Substitutions in a minibinder against an LprI-like protein from Brucellaceae

The target was a lysozyme inhibitor LprI-like N-terminal domain-containing protein from Brucellaceae, and the starting design was a 73-residue minibinder. All structures were computer models, and every effect on binding was predicted from their interfaces rather than measured.

Target sequence, possibly a single domain: MHDNKRLGQDMKRLATAGFLILAIMQSSVAYADLKAADRRLNDLYSQVINSLPASNQMQLKESQRNWIKYRDSECRYQQVNYAIMVSEADCKEILTRQRADLLNQQLGWLKKMADEADTESSTECRQEIGAKAANVLVNQCKEISPATHPPCNASNSCDMIRDEIKRGCSMVGDKKPPYCQ

Starting binder sequence: MAEKHVELADGITADLEGQDITVTVDGREFEAVVSPEGTASTPVSVERDDDILTIKVHDENGNPVAYAFISLD

Predicted complex (target, then binder):
């Protein structure tokens, strides 16, 4: 009489081993996706914080810290209430990708602002916006500036002229010209 | 041997291999990914704010060039 107990054990071992292999593979894929999202986030965070003025880096650090707390709370909430729909690792991956996308957008803004600053520092206002538009700014500058020798010249950068207009506008009371908004 | 093991302040230790870091705090292990890749050098530092650890990898000038975050919560 053959031992049916040994055959049953072999079938259970095969089924158990197959299930464990699938479970391990699924966990490895989910872990790798979260790791990739974390890698991208940390890379973008490094680029953004290193592009910020040192005096403003604390704001990003605090924002990132608060975001981590949010991510952990949200994914804990989803794990408790929606576990059959989404894993905690998948929740963290999704939120981490969204945060990375936001930081990538901000990095783009920082690069654009840096490029504009370089252009304005090296470019005369008449070259930047054209002589006609530059002369409008120059005339506003001359009208509102309280300085004896104001920088109201189209050969200066447009930002220098606009900054003087802003300064003059801040010093007048009730009769602000229309360009003082 | 590309692994690095460092003792950090306050009984925190770290094991760094490439971009993977394992941080041990009071016998609890935490995993994170330090980015960018290829910056696994000494020194590594940790800053703790409440229950958030910020892991920094520094260049030879002392500037932080790579980051990871660990929640102890």
């Amino acid at each position: 009489m053959h031992d049916n107990k040994r055959l049953g054990q072999d079938m259970k071992r095969l089924a158990t081993a197959g299930f464990l292999i699938l479970a391990i593979m699924q966990s490895s894929v989910a872990y790798a996706d979260l790791k990739a999202a974390d890698r991208r986030l940390n890379d973008l965070y490094s680029q953004v914080i290193n592009s910020l003025p040192a005096s403003n880096q604390m704001q990003l650090k605090e924002s990132q810290r608060n975001w981590i707390k949010y991510r952990d709370s949200e994914c804990r909430y989803q794990q408790v209430n929606y576990a059959i729909m989404v894993s905690e690792a998948d929740c963290k991956e999704i939120l981490t990708r969204q945060r990375a996308d936001l930081l990538n957008q901000q990095l783009g803004w920082l690069k654009k602002m840096a490029d504009e600053a370089d252009t304005e520092s090296s470019t005369e206002c008449r070259q930047e916006i054209g002589a006609k538009a530059a002369n409008v700014l120059v005339n506003q500058c001359k009208e509102i500036s309280p300085a004896t020798h104001p920088p109201c010249n189209a050969s200066n950068s447009c930002d220098m002229i606009r900054d003087e207009i802003k300064r003059g506008c801040s010093m007048v009371g009730d009769k602000k010209p229309p360009y003082c908004q | 041997m590309a692994e690095k093991h460092v003792e950090l302040a306050d009984g925190i230790t770290a094991d760094l291999e490439g971009q993977d870091i394992t941080v041990t705090v009071d016998g609890r292990e935490f995993e994170a990914v330090v980015s960018p890749e290829g910056t696994a050098s000494t020194p590594v530092s940790v800053e703790r704010d409440d229950d958030i650890l910020t892991i920094k990898v520094h260049d030879e000038n002392g500037n932080p060039v790579a980051y990871a975050f660990i929640s102890l919560d």

The binder laid its strands and loops against a helical face of the target. On its seventh strand, Tyr67 rested against target Tyr45, Ser46 and Ile49, and Phe69 against target Tyr45, Gln64 and Ile68. Binder Ile52 met target Arg65, Ile68 and Lys69, while binder Val33 and Ser35 lay near target Arg39 and Asn42. Binder Asp20, Glu47 and Asp50 formed salt bridges with the target's basic side chains. Each variant carried one substitution in the binder and was compared with the parent, the best design up to that point.

1. Pro43Lys changed a binder loop residue that had no steady contact with the target. The substitution was predicted to be advantageous, and the variant became the parent. The lysine made no lasting contact either, so the interface did not explain the gain. Replacing proline frees the backbone and lysine adds positive charge, so an indirect effect was possible.

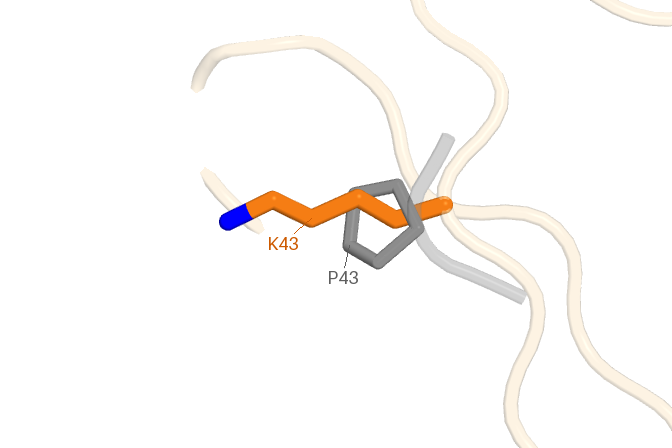
Pro43Lys with the old binder laid onto the new pose and no target residue near enough to draw; close-ups show the old side chain in gray, the new one in orange and target residues in blue. In every panel, a dashed line is a polar contact in that particular model; the text goes by what most predictions agree on, which may be fewer bonds.

2. Pro36Val replaced a loop proline that grazed target Asp43 and Ser46. Predicted binding was essentially unchanged, and the parent was kept. Valine had no steady target contact. Elsewhere, binder Ser35 lost its contacts with target Arg39 and Asn42, while hydrogen bonds appeared from binder Glu31 to target Tyr31 and, through the backbone, between binder Tyr67 and target Ser46. These changes may have offset one another.

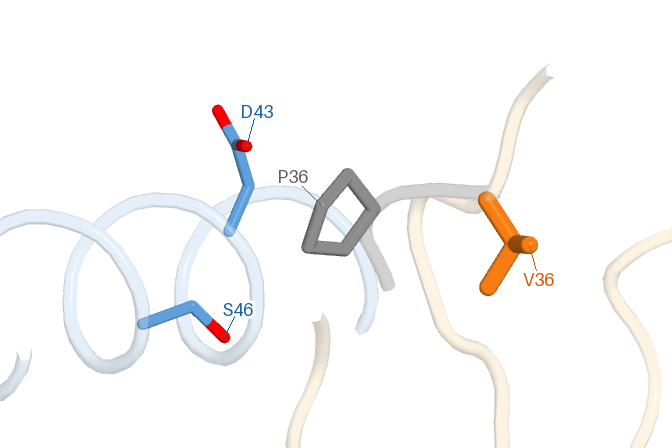
Pro36Val with target Asp43 and Ser46.

3. Tyr67Lys exchanged the aromatic ring lying against target Tyr45, Ser46 and Ile49 for a flexible, positively charged chain. This was predicted to be severely damaging and was not carried forward. The variant could not be placed on the target with confidence, so its contacts were unknown. A slender lysine probably could not cover this largely nonpolar surface as a broad ring did.

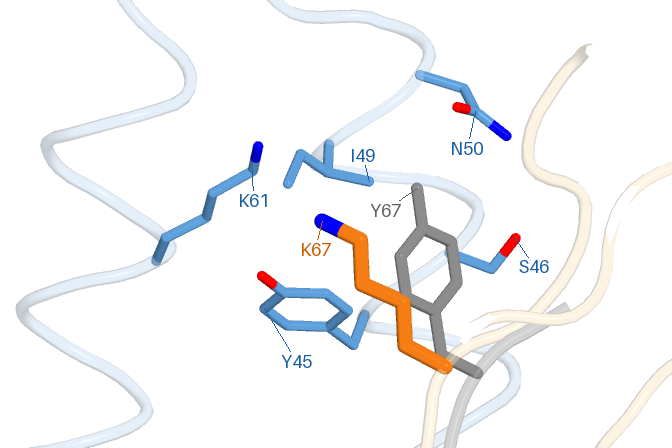
Tyr67Lys laid onto the earlier design's pose, with target Tyr45, Ser46, Ile49, Asn50 and Lys61.

4. Gly38Leu added a side chain at a binder loop position with no steady target contact. Predicted binding was much stronger, and this variant became the parent. Leucine made no persistent contact itself, but binder Val33 now also touched target Asp38. The backbone hydrogen bond between binder Tyr67 and target Ser46 appeared, and binder Ser35 let go of target Arg39 and Asn42. Those last changes had also accompanied Pro36Val without benefit, so the contacts gave little explanation for so large a gain. Leucine may have restrained the loop or improved the binder's internal packing.

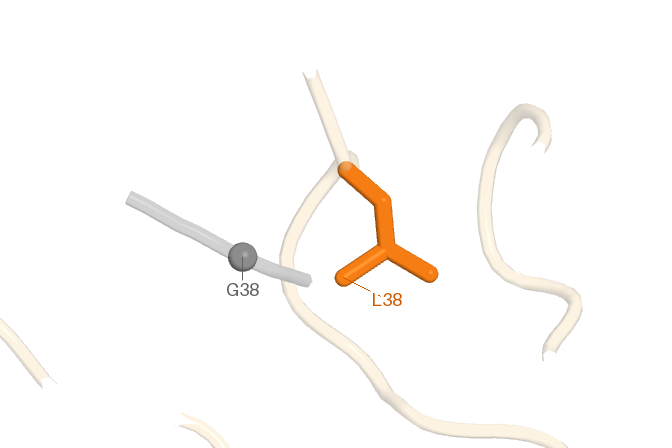
Gly38Leu with the old binder laid onto the new pose and no target residue close enough to draw.

5. Asp49Glu lengthened an acidic side chain on the binder's fifth strand, where it leaned against target Arg65. The substitution was predicted to be tolerated, without a clear gain, so the parent stayed. Glutamate kept the contact and added a salt bridge to the arginine. Such a pair may be worth little when water competes for both charges and flexible side chains must be held still.

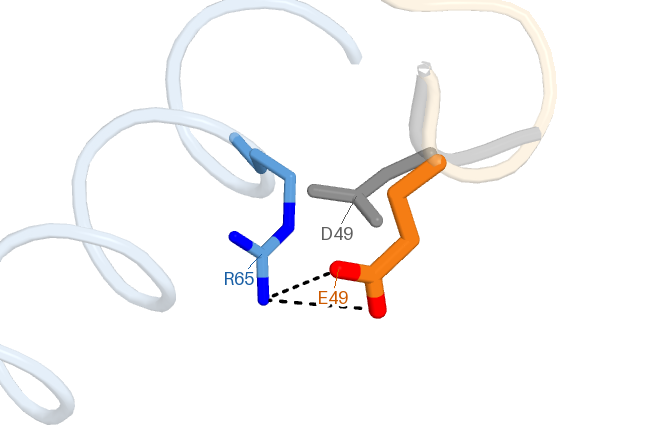
Asp49Glu with target Arg65.

6. Val33Asp put a charge on the fourth strand, where valine nestled against target Lys35, Asp38 and Arg39 and shared a backbone hydrogen bond with target Asn42. It was predicted to diminish binding and was set aside. Aspartate kept that bond and formed a salt bridge with target Lys35, but it also sat close to the negative charge of target Asp38. Binder Asp20 lost its own bridge to that lysine, and binder Tyr67 lost its backbone bond to target Ser46. The likely result was one salt bridge traded for another, with repulsion added.

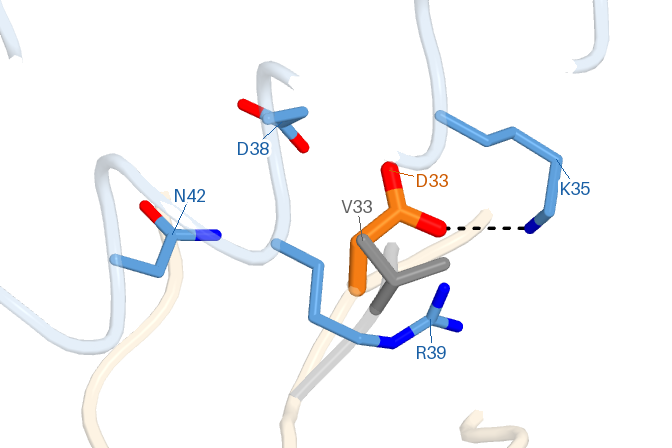
Val33Asp with target Lys35, Asp38, Arg39 and Asn42.

7. Ile52Glu replaced the sixth-strand isoleucine that sat against target Arg65, Ile68 and Lys69. Predicted binding was far weaker, and the parent was retained. No reliable bound arrangement emerged. Although the basic neighbors might seem to invite an acid, arginine and lysine have long hydrocarbon stems. Together with target Ile68, these probably formed a surface better suited to a nonpolar side chain.

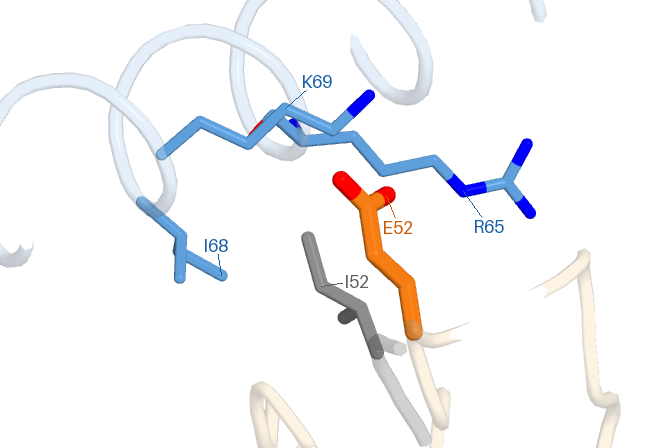
Ile52Glu with target Arg65, Ile68 and Lys69.

8. Phe69Ile swapped the ring touching target Tyr45, Gln64 and Ile68 for a smaller, branched hydrocarbon. The change was predicted to be highly damaging and was dropped. Modelling gave no trustworthy placement for this variant. Since isoleucine is also hydrophobic, the loss suggested that the site needed the reach or flat shape of phenylalanine.

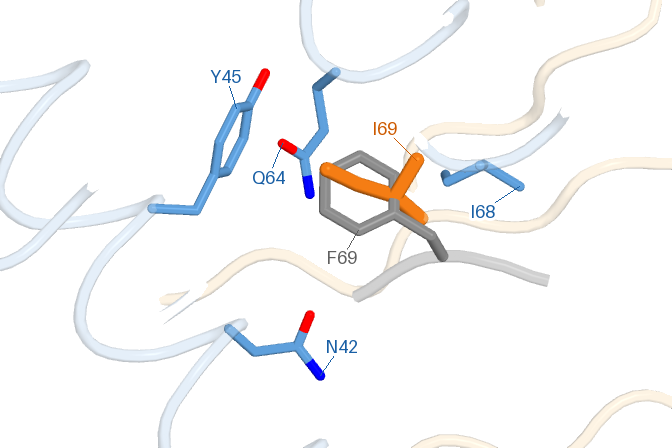
Phe69Ile with target Asn42, Tyr45, Gln64 and Ile68.

9. Phe69Leu put leucine in place of the same ring, which lay against target Tyr45, Gln64 and Ile68. It was predicted to diminish binding sharply, so phenylalanine stayed. Leucine still touched the same residues, and hydrogen bonds appeared from binder Gln19 to target Arg39 and from binder Ser35 to target Asp43. However, binder Val33 lost contact with target Asp38, and a backbone hydrogen bond that the parent had between binder Pro64 and target Asn50 disappeared. Leucine presumably filled the site less well, even with the same neighbors.

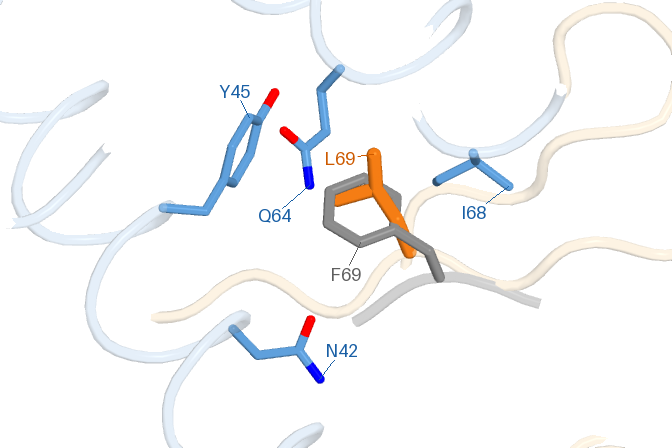
Phe69Leu with target Asn42, Tyr45, Gln64 and Ile68.

10. Asp50Glu extended a binder loop aspartate that, in the current parent, only brushed target Lys69. Predicted binding stayed about level, and the variant was not adopted. The longer side chain formed a salt bridge with the lysine. As with Asp49Glu, the new charge pair seemed to repay little more than the cost of forming it.

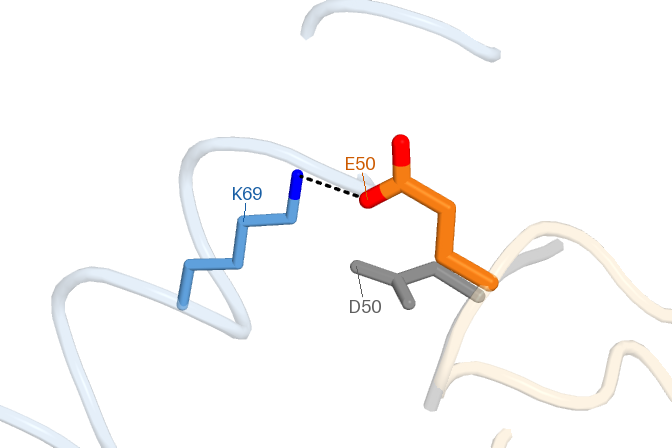
Asp50Glu with target Lys69.

11. Tyr67Ser removed the ring from a residue that covered target Tyr45, Ser46 and Ile49 and shared a backbone hydrogen bond with that serine. The prediction was for much weaker binding, and the parent stood. The models offered no dependable position for the binder. Serine has a hydroxyl, as tyrosine does, but is far shorter, which pointed to the ring's broad surface as the important feature.

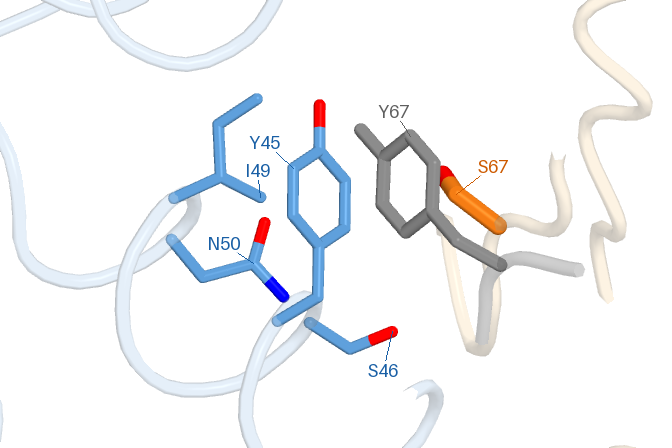
Tyr67Ser with target Tyr45, Ser46, Ile49 and Asn50.

12. Tyr67Asp placed a short acid where the tyrosine met target Tyr45, Ser46 and Ile49. This substitution was predicted to be very damaging and was discarded. Aspartate reached only target Tyr45, and the backbone bonds to target Ser46 and Asn50, from binder positions 67 and 64, were lost. With a base, a small polar residue and an acid all faring poorly, the common cause was probably the missing aromatic bulk.

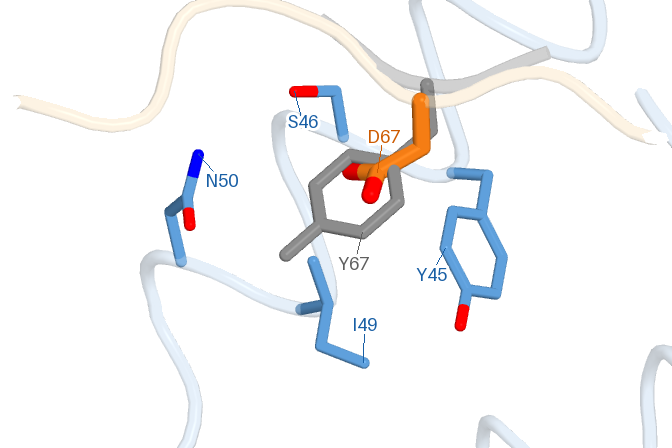
Tyr67Asp with target Tyr45, Ser46, Ile49 and Asn50.

13. Asp73Asn neutralized the side chain of the binder's last residue, which formed a salt bridge with target Arg76. It was predicted to be tolerated, with no clear change, and the parent was kept. Asparagine lost the bridge and only skimmed target Asp72. A charge pair at a chain end, where residues are often mobile, apparently contributed little.

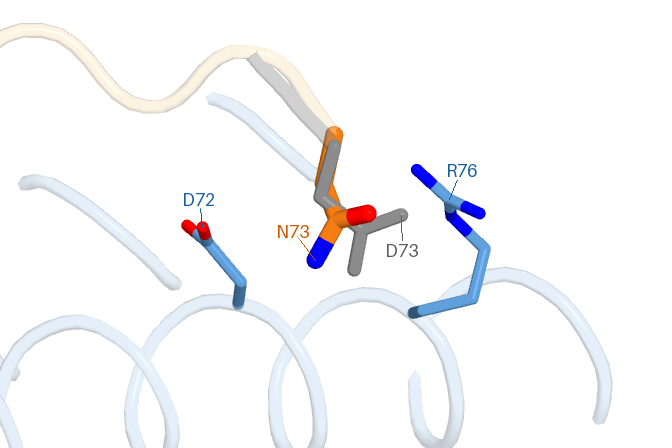
Asp73Asn with target Asp72 and Arg76.

14. Glu31Arg reversed the charge of a fourth-strand residue that made a hydrogen bond with target Tyr31 and a salt bridge with target Lys35. The predicted effect on binding was neutral, so glutamate remained. Arginine kept a hydrogen bond to the tyrosine but lost the bridge, while binder Gln19 gained a hydrogen bond to target Arg39. Either the bridge mattered little or the new bond compensated for it.

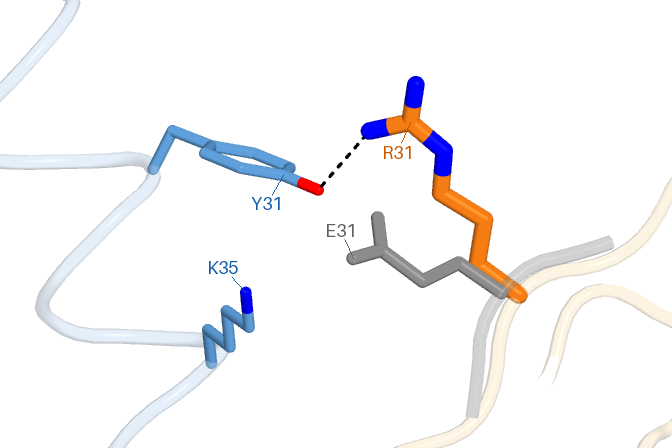
Glu31Arg with target Tyr31 and Lys35.

15. Phe69Tyr added a hydroxyl to the ring seated against target Tyr45, Gln64 and Ile68. Predicted binding was much weaker, and the variant went no further. Tyrosine kept those neighbors and even made a hydrogen bond to target Tyr45, but the backbone bond between binder Pro64 and target Asn50 was lost. The hydroxyl may have crowded the site or been costly to bury. Taken with the isoleucine and leucine results, this suggested a close fit to phenylalanine in both shape and polarity.

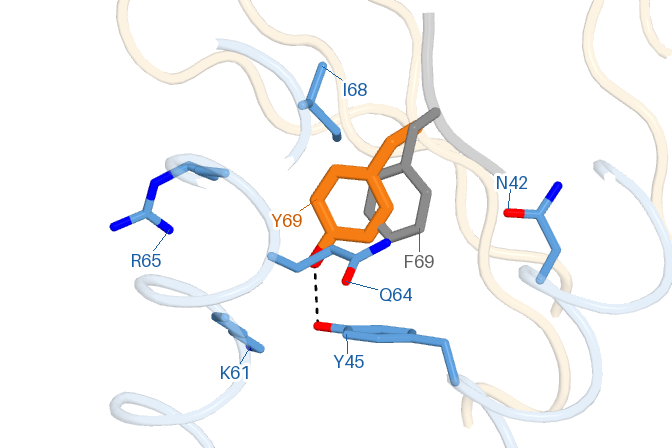
Phe69Tyr with target Asn42, Tyr45, Lys61, Gln64, Arg65 and Ile68.

16. Val65Met lengthened a seventh-strand residue that lightly touched target Ser46 and Asn50. The substitution was predicted to diminish binding and was not retained. Methionine made no steady target contact, and the neighboring binder Pro64 lost its backbone bond to target Asn50. Valine, whose branched shape favors strands, may have helped hold this stretch of backbone in position.

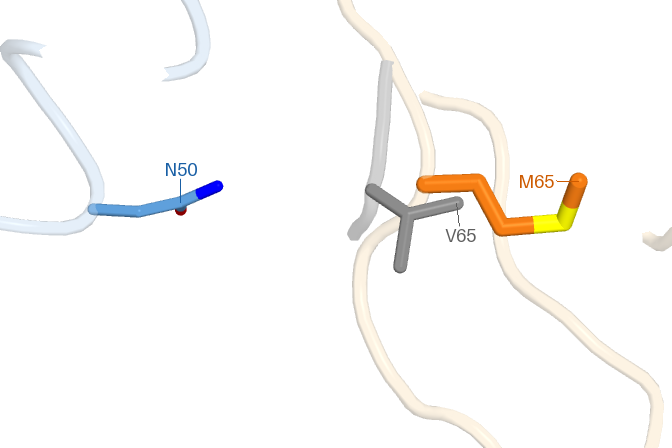
Val65Met with target Asn50.

17. Glu31His replaced the glutamate that bonded to target Tyr31 and paired with target Lys35. The change was predicted to be tolerated, with binding about the same, and the parent stayed. Histidine made no steady target contact, while binder Gln19 again gained a hydrogen bond to target Arg39. Both substitutions here suggested that the glutamate's interactions were dispensable or easily replaced.

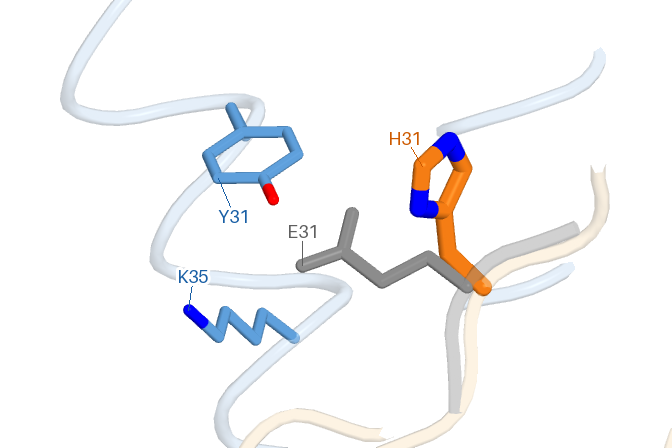
Glu31His with target Tyr31 and Lys35.

The best design overall carried Pro43Lys and Gly38Leu. Its interface was modelled with confidence, and its predicted binding was far stronger than that of the starting design, although neither new side chain steadily touched the target.

Final binder sequence: MAEKHVELADGITADLEGQDITVTVDGREFEAVVSPELTASTKVSVERDDDILTIKVHDENGNPVAYAFISLD

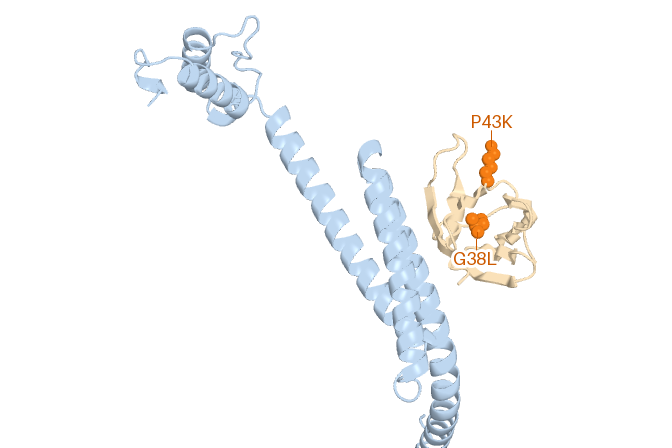
The final complex, with the target in pale blue, the binder in pale orange and the side chains that differ from the start as orange spheres.

Against this target, the predictions favored a well-fitted, largely nonpolar core carried by binder positions 67, 69 and 52. They favored tyrosine's broad ring at 67 over target Tyr45, Ser46 and Ile49, phenylalanine specifically at 69 against target Tyr45, Gln64 and Ile68, and isoleucine at 52 against target Arg65, Ile68 and Lys69. In supporting roles, they favored valine at binder positions 33 and 65, and leucine at 38 and lysine at 43 in the binder's loops. Binder positions 31, 36, 49, 50 and 73 accepted the substitutions tried, and gaining or losing a salt bridge among them barely altered predicted binding. The changes to avoid, by these predictions, were small or charged residues at 67, aliphatic side chains or an added hydroxyl at 69, methionine at 65, and acids at 33 or 52, even with basic target residues close by.